Substitutions in a nanobody against a cyanobacterial Hsp20/alpha crystallin family protein

Target sequence: MVQPQLNHNSTMRTVTTDDIQTWVPRSLARKHLGISDTQLRRDQTVLLELEVPGFDYEPYDEGFTADAFIVLRQFRELVRQKGRRHAIRDINQKMEQYYERS

Starting nanobody, numbered sequentially along the chain: QVQLQESGGGLVQAGGSLRLSCTTSGLTSSIPALSWFRQAPGEEREFVGAIVLIFGLPDYADSVKGRFTISRDNAKNTFYLQMNSLKTEDTAVYYCAALVRDIPTRRRRIKYWGQGTQVTVSS

In silico complex, binder last:
């Protein structure tokens, strides 16, 4: 994992993709989520298509940033609570509210 | 430019509580995700918890779940980490971080970090 550089003036400079912290490899992500690789790929596809904020996964990434992993976890929890169809509908509704505030 | 500043760290006895604050500025819109991390001396920075606004509920590392709570006050542009039932192994510098996606490309990740605040838990 790569830590971003911190500076003394309390201003964080813009950082690149190499500043990702707490990287979660795909195998560990599957273990923590309790899902198959096929299910993980389905979830990735949906989250990318919906353009969920904070899901900064790129194709061919070998893992996830901590933030992307949390999005995956929260998506799985929503699916557990209300089923996949309703979870996706709820996310779509919240996405409309988020982008309208632009 | 985005600025994050932590405060509220200090010395506390095991079993005690502290509340950390992360004040944000320089954003034109709501932060889509805010994370808390910590780093003990000689160790890698470790994830503590995050809130992703579209889901509305925070999520936590297993080691702190049930003891730590993330919340926010949008009127003050401030996020909080309430830490209860503190243990000596919670001793670390605590950082807040915001991940802002480059909207035009949607492929770049821009992460901003605060300076950190020291939390020391004595036995």
């Amino acid at each position: 994992m790569v830590q971003p550089q911190l500076n003394h003036n309390s201003t964080m400079r813009t950082v690149t993709t190499d500043d990702i912290q707490t990287w979660v490899p795909r195998s560990l992500a599957r273990k923590h989520l309790g899902i198959s690789d096929t299910q993980l790929r389905r979830d990735q596809t949906v989250l990318l298509e919906l353009e969920v904020p904070g899901f900064d996964y790129e194709p061919y990434d070998e893992g996830f940033t901590a933030d992307a992993f949390i999005v995956l976890r929260q998506f799985r929890e929503l699916v557990r609570q209300k089923g996949r169809r309703h979870a996706i509908r709820d996310i779509n509704q919240k996405m409309e509210q988020y982008y309208e505030r632009s | 430019q985005v600025q994050l500043q932590e405060s509220g760290g200090g010395l506390v006895q095991a079993g005690g509580s502290l509340r950390l604050s992360c004040t944000t500025s320089g954003l034109t819109s709501s932060i889509p995700a805010l994370s808390w991390f910590r780093q003990a001396p000689g160790e890698e920075r470790e994830f503590v918890g995050a809130i992703v606004l579209i889901f509305g509920l925070p999520d936590y590392a297993d080691s702190v779940k049930g003891r730590f709570t993330i919340s926010r006050d949008n009127a003050k542009n401030t996020f909080y980490l309430q830490m209860n039932s503190l243990k000596t192994e919670d001793t670390a510098v605590y950082y807040c971080a915001a991940l802002v996606r480059d909207i035009p490309t949607r492929r770049r990740r821009i992460k901003y970090w605060g300076q950190g605040t020291q939390v020391t838990v004595s036995s």

All structures and binding effects here are predictions from modelled interfaces, not measurements.

Variant 1. Per the model, changing arginine 109 to methionine in CDR3 probably leaves recognition of the target intact. Arg109 forms a salt bridge with target Asp56, whereas the uncharged methionine rests against target Pro53. The pose shifts and binder Arg101 and Arg107 find new contacts, which may offset the lost bridge. The starting design remains the parent.

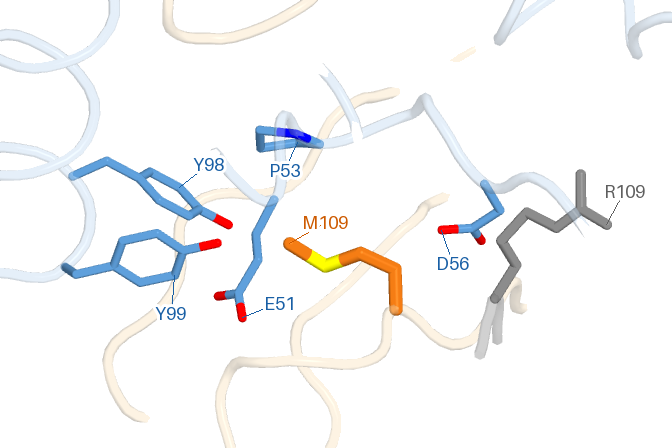
Arginine 109 to methionine near target Pro53 and Asp56, with the old binder overlaid on the new pose (old side chain gray, new orange, target residues blue). In every panel, a dashed line is a polar contact in that particular model; the discussion ignores those that don't recur across predictions.

Variant 2. Isoleucine 54 to valine in CDR2 is a predicted improvement. The shorter side chain keeps its contacts with target Lys94 and Met95, and its backbone now hydrogen-bonds to Lys94. In the shifted pose, binder Phe47 reaches target Ile20 and binder Arg101 pairs with target Glu51, although binder Arg109 loses its bridge. Valine may simply seat more easily against this helix. This variant becomes the parent.

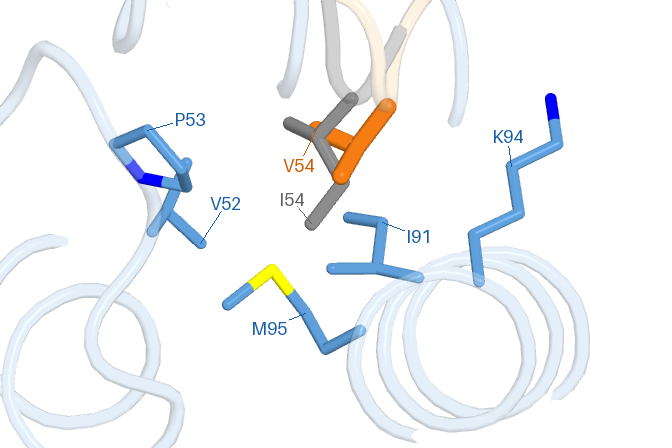
Isoleucine 54 to valine beside target Lys94 and Met95.

Variant 3. In silico, isoleucine 31 to leucine with serine 35 to alanine, both in CDR1, should lower affinity sharply. No reliable pose emerges. In the parent, Ile31 has no consistent target contact, while Ser35 hydrogen-bonds to target Asp67. Alanine lacks the hydroxyl for that bond, but the two substitutions cannot be separated. Neither is kept.

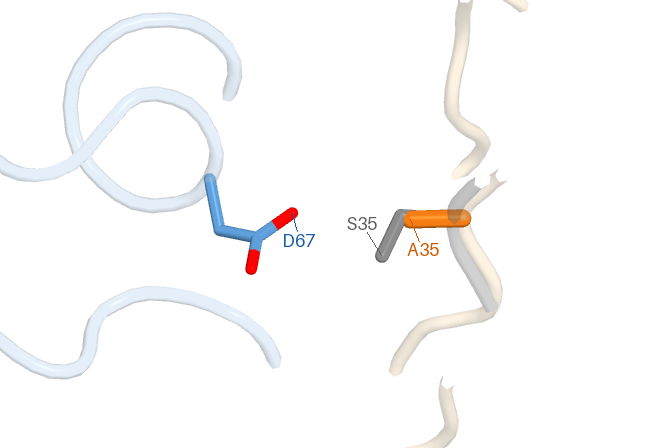
Serine 35 to alanine near target Asp67, with the variant overlaid on the parent's pose.

Variant 4. Serine 29 to isoleucine in CDR1 with phenylalanine 55 to leucine in CDR2 probably impairs recognition, per the model. Position 29 only grazes target Tyr98 either way. Phe55 lies against target Val71, Gln74, Phe75, Leu78 and Ile91; leucine keeps most of these but trades Phe75 for target Val52. Binder Tyr60 also loses its backbone hydrogen bond to target Arg73. Leucine may fill this largely hydrophobic pocket less well, though it is not tested alone. The parent stands.

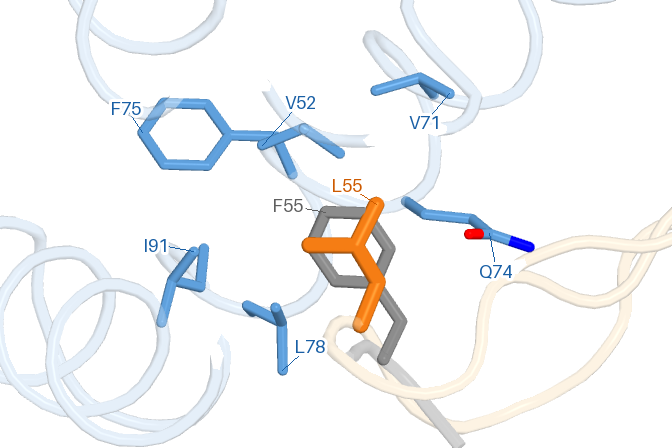
Phenylalanine 55 to leucine among target Val52, Val71, Gln74, Phe75, Leu78 and Ile91.

Variant 5. Isoleucine 31 to threonine with valine 54 to leucine is a large predicted impairment. The model cannot place this binder reliably. Leucine branches farther from the backbone than valine or isoleucine and might fit poorly against target Lys94 and Met95. The polar threonine could equally be responsible, even though Ile31 has no regular target partner in the parent. Both are dropped.

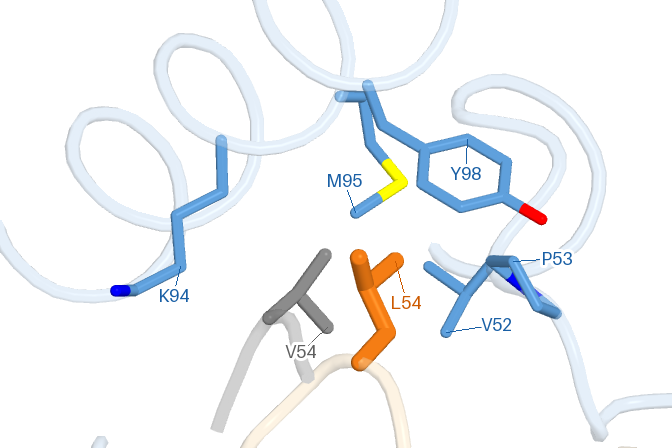
Valine 54 to leucine near target Pro53, Lys94, Met95 and Tyr98.

Variant 6. In silico, phenylalanine 55 to valine should greatly lower affinity. This substitution alone leaves the complex without a dependable pose. Valine is probably too short to span the pocket from target Val71 to Ile91, which suggests that the site needs bulk as well as hydrophobicity. Phe55 stays.

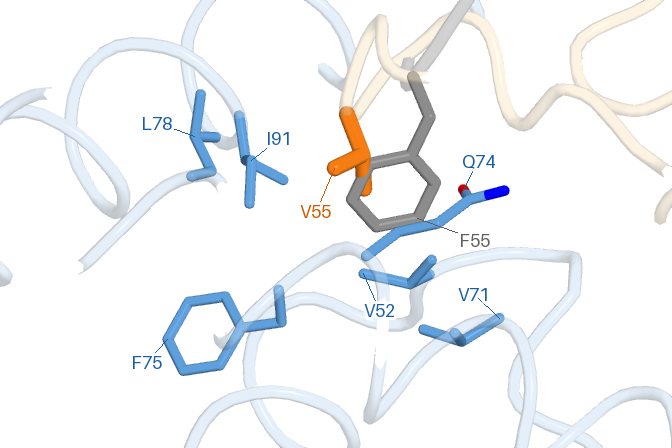
Phenylalanine 55 to valine among target Val71, Phe75, Leu78 and Ile91.

Variant 7. Per the model, proline 32 to alanine in CDR1 probably enhances recognition by a wide margin. Proline touches target Pro53 and Tyr98; alanine keeps only Pro53. As the pose shifts, Tyr98 instead gains a hydrogen bond with the backbone of binder Ile31 and a contact with binder Leu53. Removing the proline ring plausibly lets the loop settle, outweighing the loss of the bonds from binder Ser35 and Arg101 to target Asp67 and Glu51. This is the new parent.

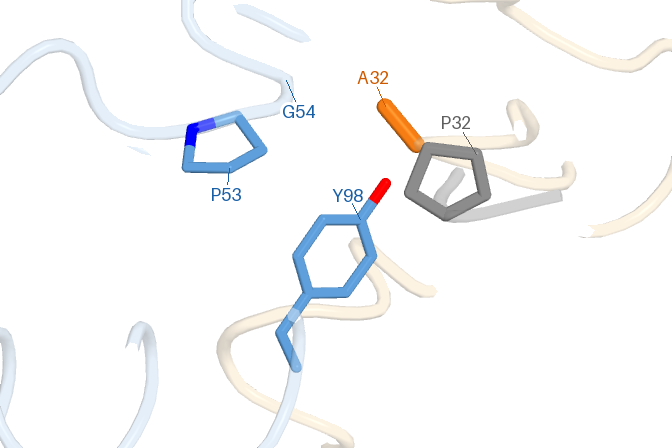
Proline 32 to alanine near target Pro53, Gly54 and Tyr98, with the old binder overlaid on the new pose.

Variant 8. Threonine 105 to glycine in CDR3 is a likely impairment in the model. Neither residue makes lasting contact with the target, and the shifted pose even adds a hydrogen bond from binder Arg101 to target Ser102. The contacts do not explain the result, though glycine may loosen the loop. Thr105 stays.

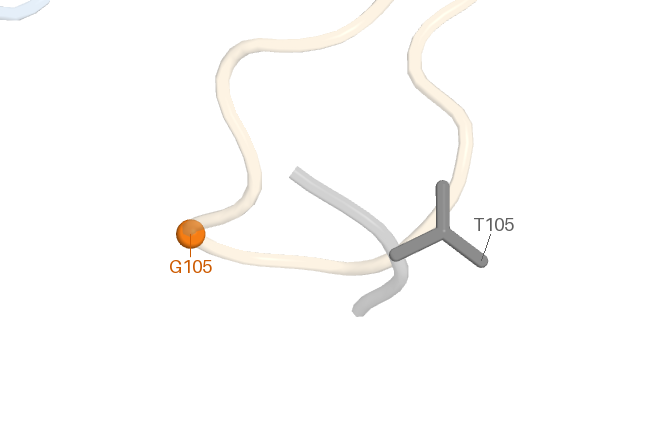
Threonine 105 to glycine, with the old binder overlaid on the new pose and no target residue close enough to draw.

Variant 9. In silico, serine 30 to arginine in CDR1 with arginine 109 to serine should raise affinity. Position 30 merely brushes target Tyr98 before and after. Ser109 gives up salt bridges to target Asp56 and Asp61, but holds Asp56 through backbone and side-chain hydrogen bonds. The pose shifts, bringing framework Phe37, Glu44 and Trp113 against target Ala66, Gln21 and Thr22, respectively. This broader footprint may explain the gain, which cannot be assigned to either substitution. Both are carried forward.

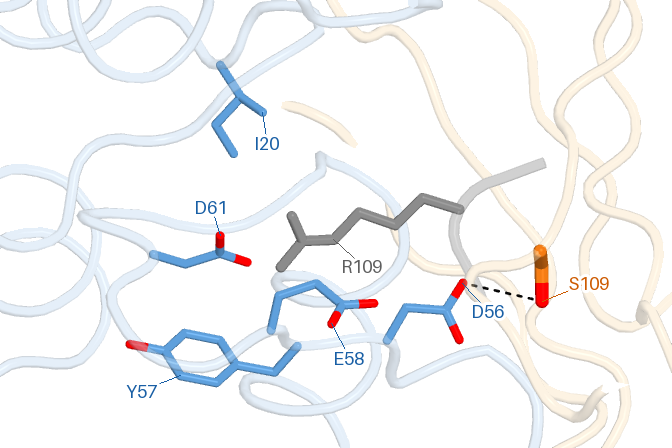
Arginine 109 to serine near target Asp56, Glu58 and Asp61.

Variant 10. Per the model, alanine 33 to threonine, leucine 57 to lysine and proline 104 to tyrosine, one in each CDR, together probably enhance recognition. Thr33 only skims target Gly54 and Asp67, Lys57 preserves the backbone hydrogen bond to target Gln74, and position 104 still has no consistent partner. Binder Lys111 now also rests against target Asp67, but these small changes do not clearly explain the gain. All three enter the parent.

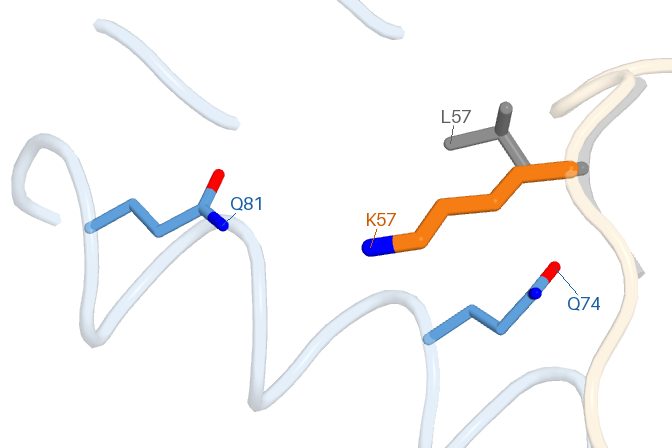
Leucine 57 to lysine near target Gln74 and Gln81.

Variant 11. Leucine 53 to methionine in CDR2 is a probable wash in the model. Both side chains lie against target Tyr98, whose ring seems to accept either similarly sized hydrophobic partner. The parent keeps Leu53.

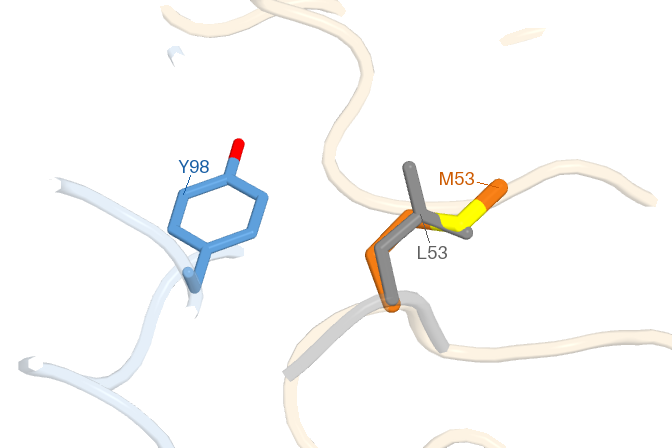
Leucine 53 to methionine beside target Tyr98.

Variant 12. In silico, arginine 101 to leucine in CDR3 should not appreciably alter affinity. Arginine hydrogen-bonds to target Tyr98 and Ser102 and lies along Tyr98 and Tyr99. Leucine makes only nonpolar contacts, with target Pro53 and Tyr98, and binder Ser109 loses its side-chain bond to target Asp56. Hydrophobic contact may compensate for the missing hydrogen bonds. The parent is unchanged.

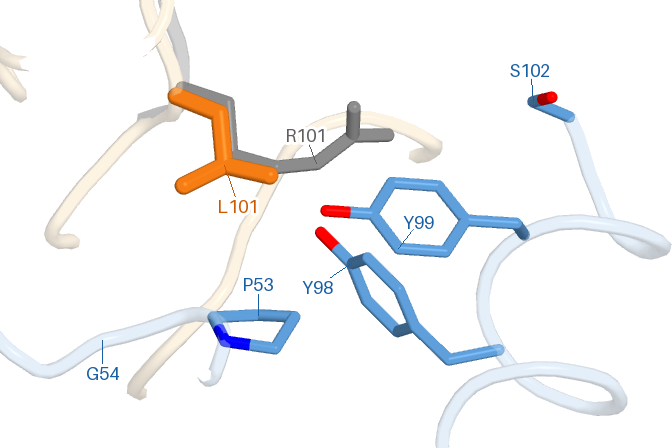
Arginine 101 to leucine near target Pro53, Tyr98, Tyr99 and Ser102.

Variant 13. Per the model, serine 35 to threonine probably impairs recognition severely. Both residues make only glancing contact with target Asp67, yet the pose shifts. Framework Phe37 and Glu44 lose target Ala66 and Gln21, and framework Phe47 loses its backbone hydrogen bond with target Ile20. The extra methyl group may disturb how this face of the nanobody seats. Ser35 stays.

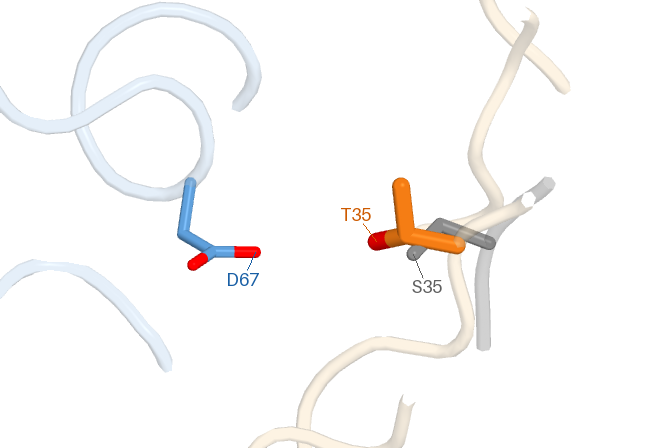
Serine 35 to threonine beside target Asp67.

Variant 14. Leucine 99 to valine with lysine 111 to proline, both in CDR3, is a predicted impairment. Valine still touches target Asp67 but no longer reaches target Gly54. Proline forfeits the contact and salt bridge that Lys111 makes with Asp67, and the pose shifts. Either loss could matter, and neither substitution is kept.

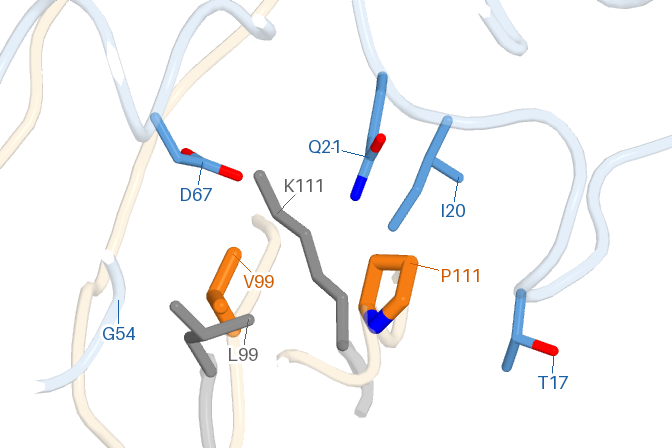
Leucine 99 to valine and lysine 111 to proline near target Gly54 and Asp67.

Variant 15. In silico, leucine 99 to arginine with arginine 106 to tyrosine, also in CDR3, should lower affinity. Arg99 keeps leucine's contacts and adds salt bridges to target Asp56 and Asp67. Tyr106, however, loses the bridge to target Glu51 and finds no replacement. In the shifted pose, binder Glu44 leaves target Gln21 and binder Lys111 sits less snugly against Asp67. The new charge pairs apparently do not cover these losses. The parent stands.

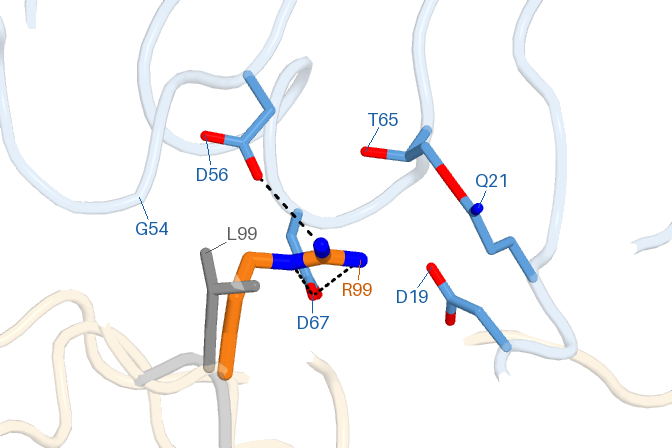
Leucine 99 to arginine near target Gly54, Asp56 and Asp67.

Variant 16. Per the model, serine 29 to threonine with isoleucine 31 to arginine probably impairs recognition badly. The parent's backbone hydrogen bonds from Ser29 to target Ser102 and from Ile31 to target Tyr98 both disappear, and Arg31 only grazes target Pro53 and Tyr99. Binder Ala32 and Phe37 also lose contacts as the pose shifts. One or both side chains may displace the CDR1 backbone. Both are dropped.

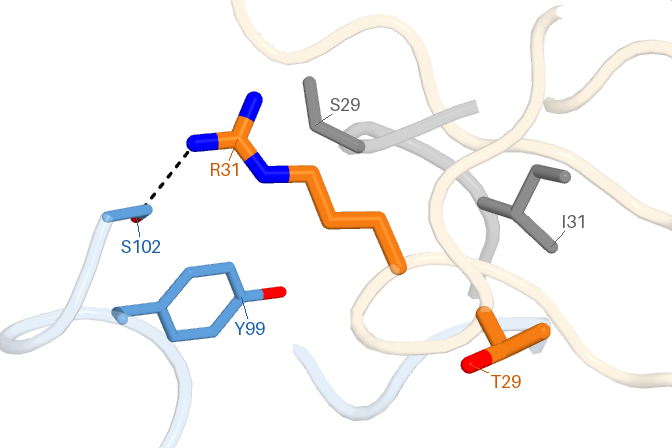
Isoleucine 31 to arginine and serine 29 to threonine near target Tyr99 and Ser102.

The best design overall is variant 10, which has a confidently modelled interface and is predicted to bind far better than the start. It carries Arg30, Ala32, Thr33, Val54, Lys57, Tyr104 and Ser109.

Final sequence: QVQLQESGGGLVQAGGSLRLSCTTSGLTSRIATLSWFRQAPGEEREFVGAIVLVFGKPDYADSVKGRFTISRDNAKNTFYLQMNSLKTEDTAVYYCAALVRDIYTRRRSIKYWGQGTQVTVSS

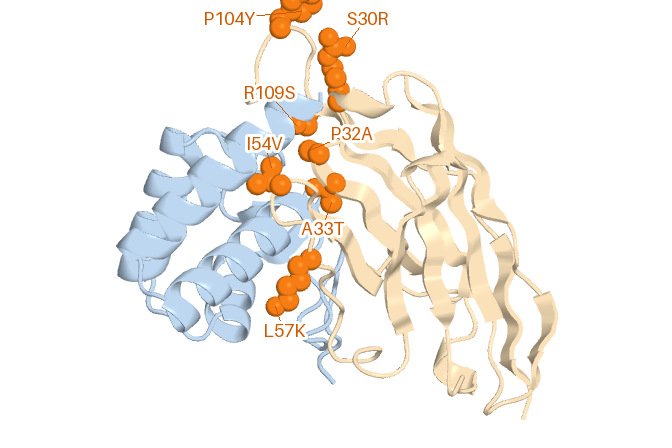
The final complex, with the target pale blue, the binder pale orange and side chains that differ from the start as orange spheres.

The predictions favor a hydrophobic CDR2 against the target's helices: bulky Phe55 against target Val71, Leu78 and Ile91, compact Val54 against target Lys94 and Met95, and leucine or methionine at binder position 53 against target Tyr98. In CDR1 they favor alanine over proline at 32, with the loop's backbone bonded to target Tyr98 and Ser102. Framework Phe37, Phe47 and Trp113 cover target Ile20, Thr22, Ala66 and Ile70.

The favored design also pairs binder Asp59, Arg106 and Lys111 with target Arg73, Glu51 and Asp67, and keeps binder Leu99 against target Gly54, though none of these is tested alone. Positive charge appears dispensable at binder positions 101 and 109. The predictions argue against valine at binder position 55, threonine at 35 and glycine at 105. Replacing binder Ile31 also warrants caution: every variant that does so fares far worse in the model, although always alongside another substitution.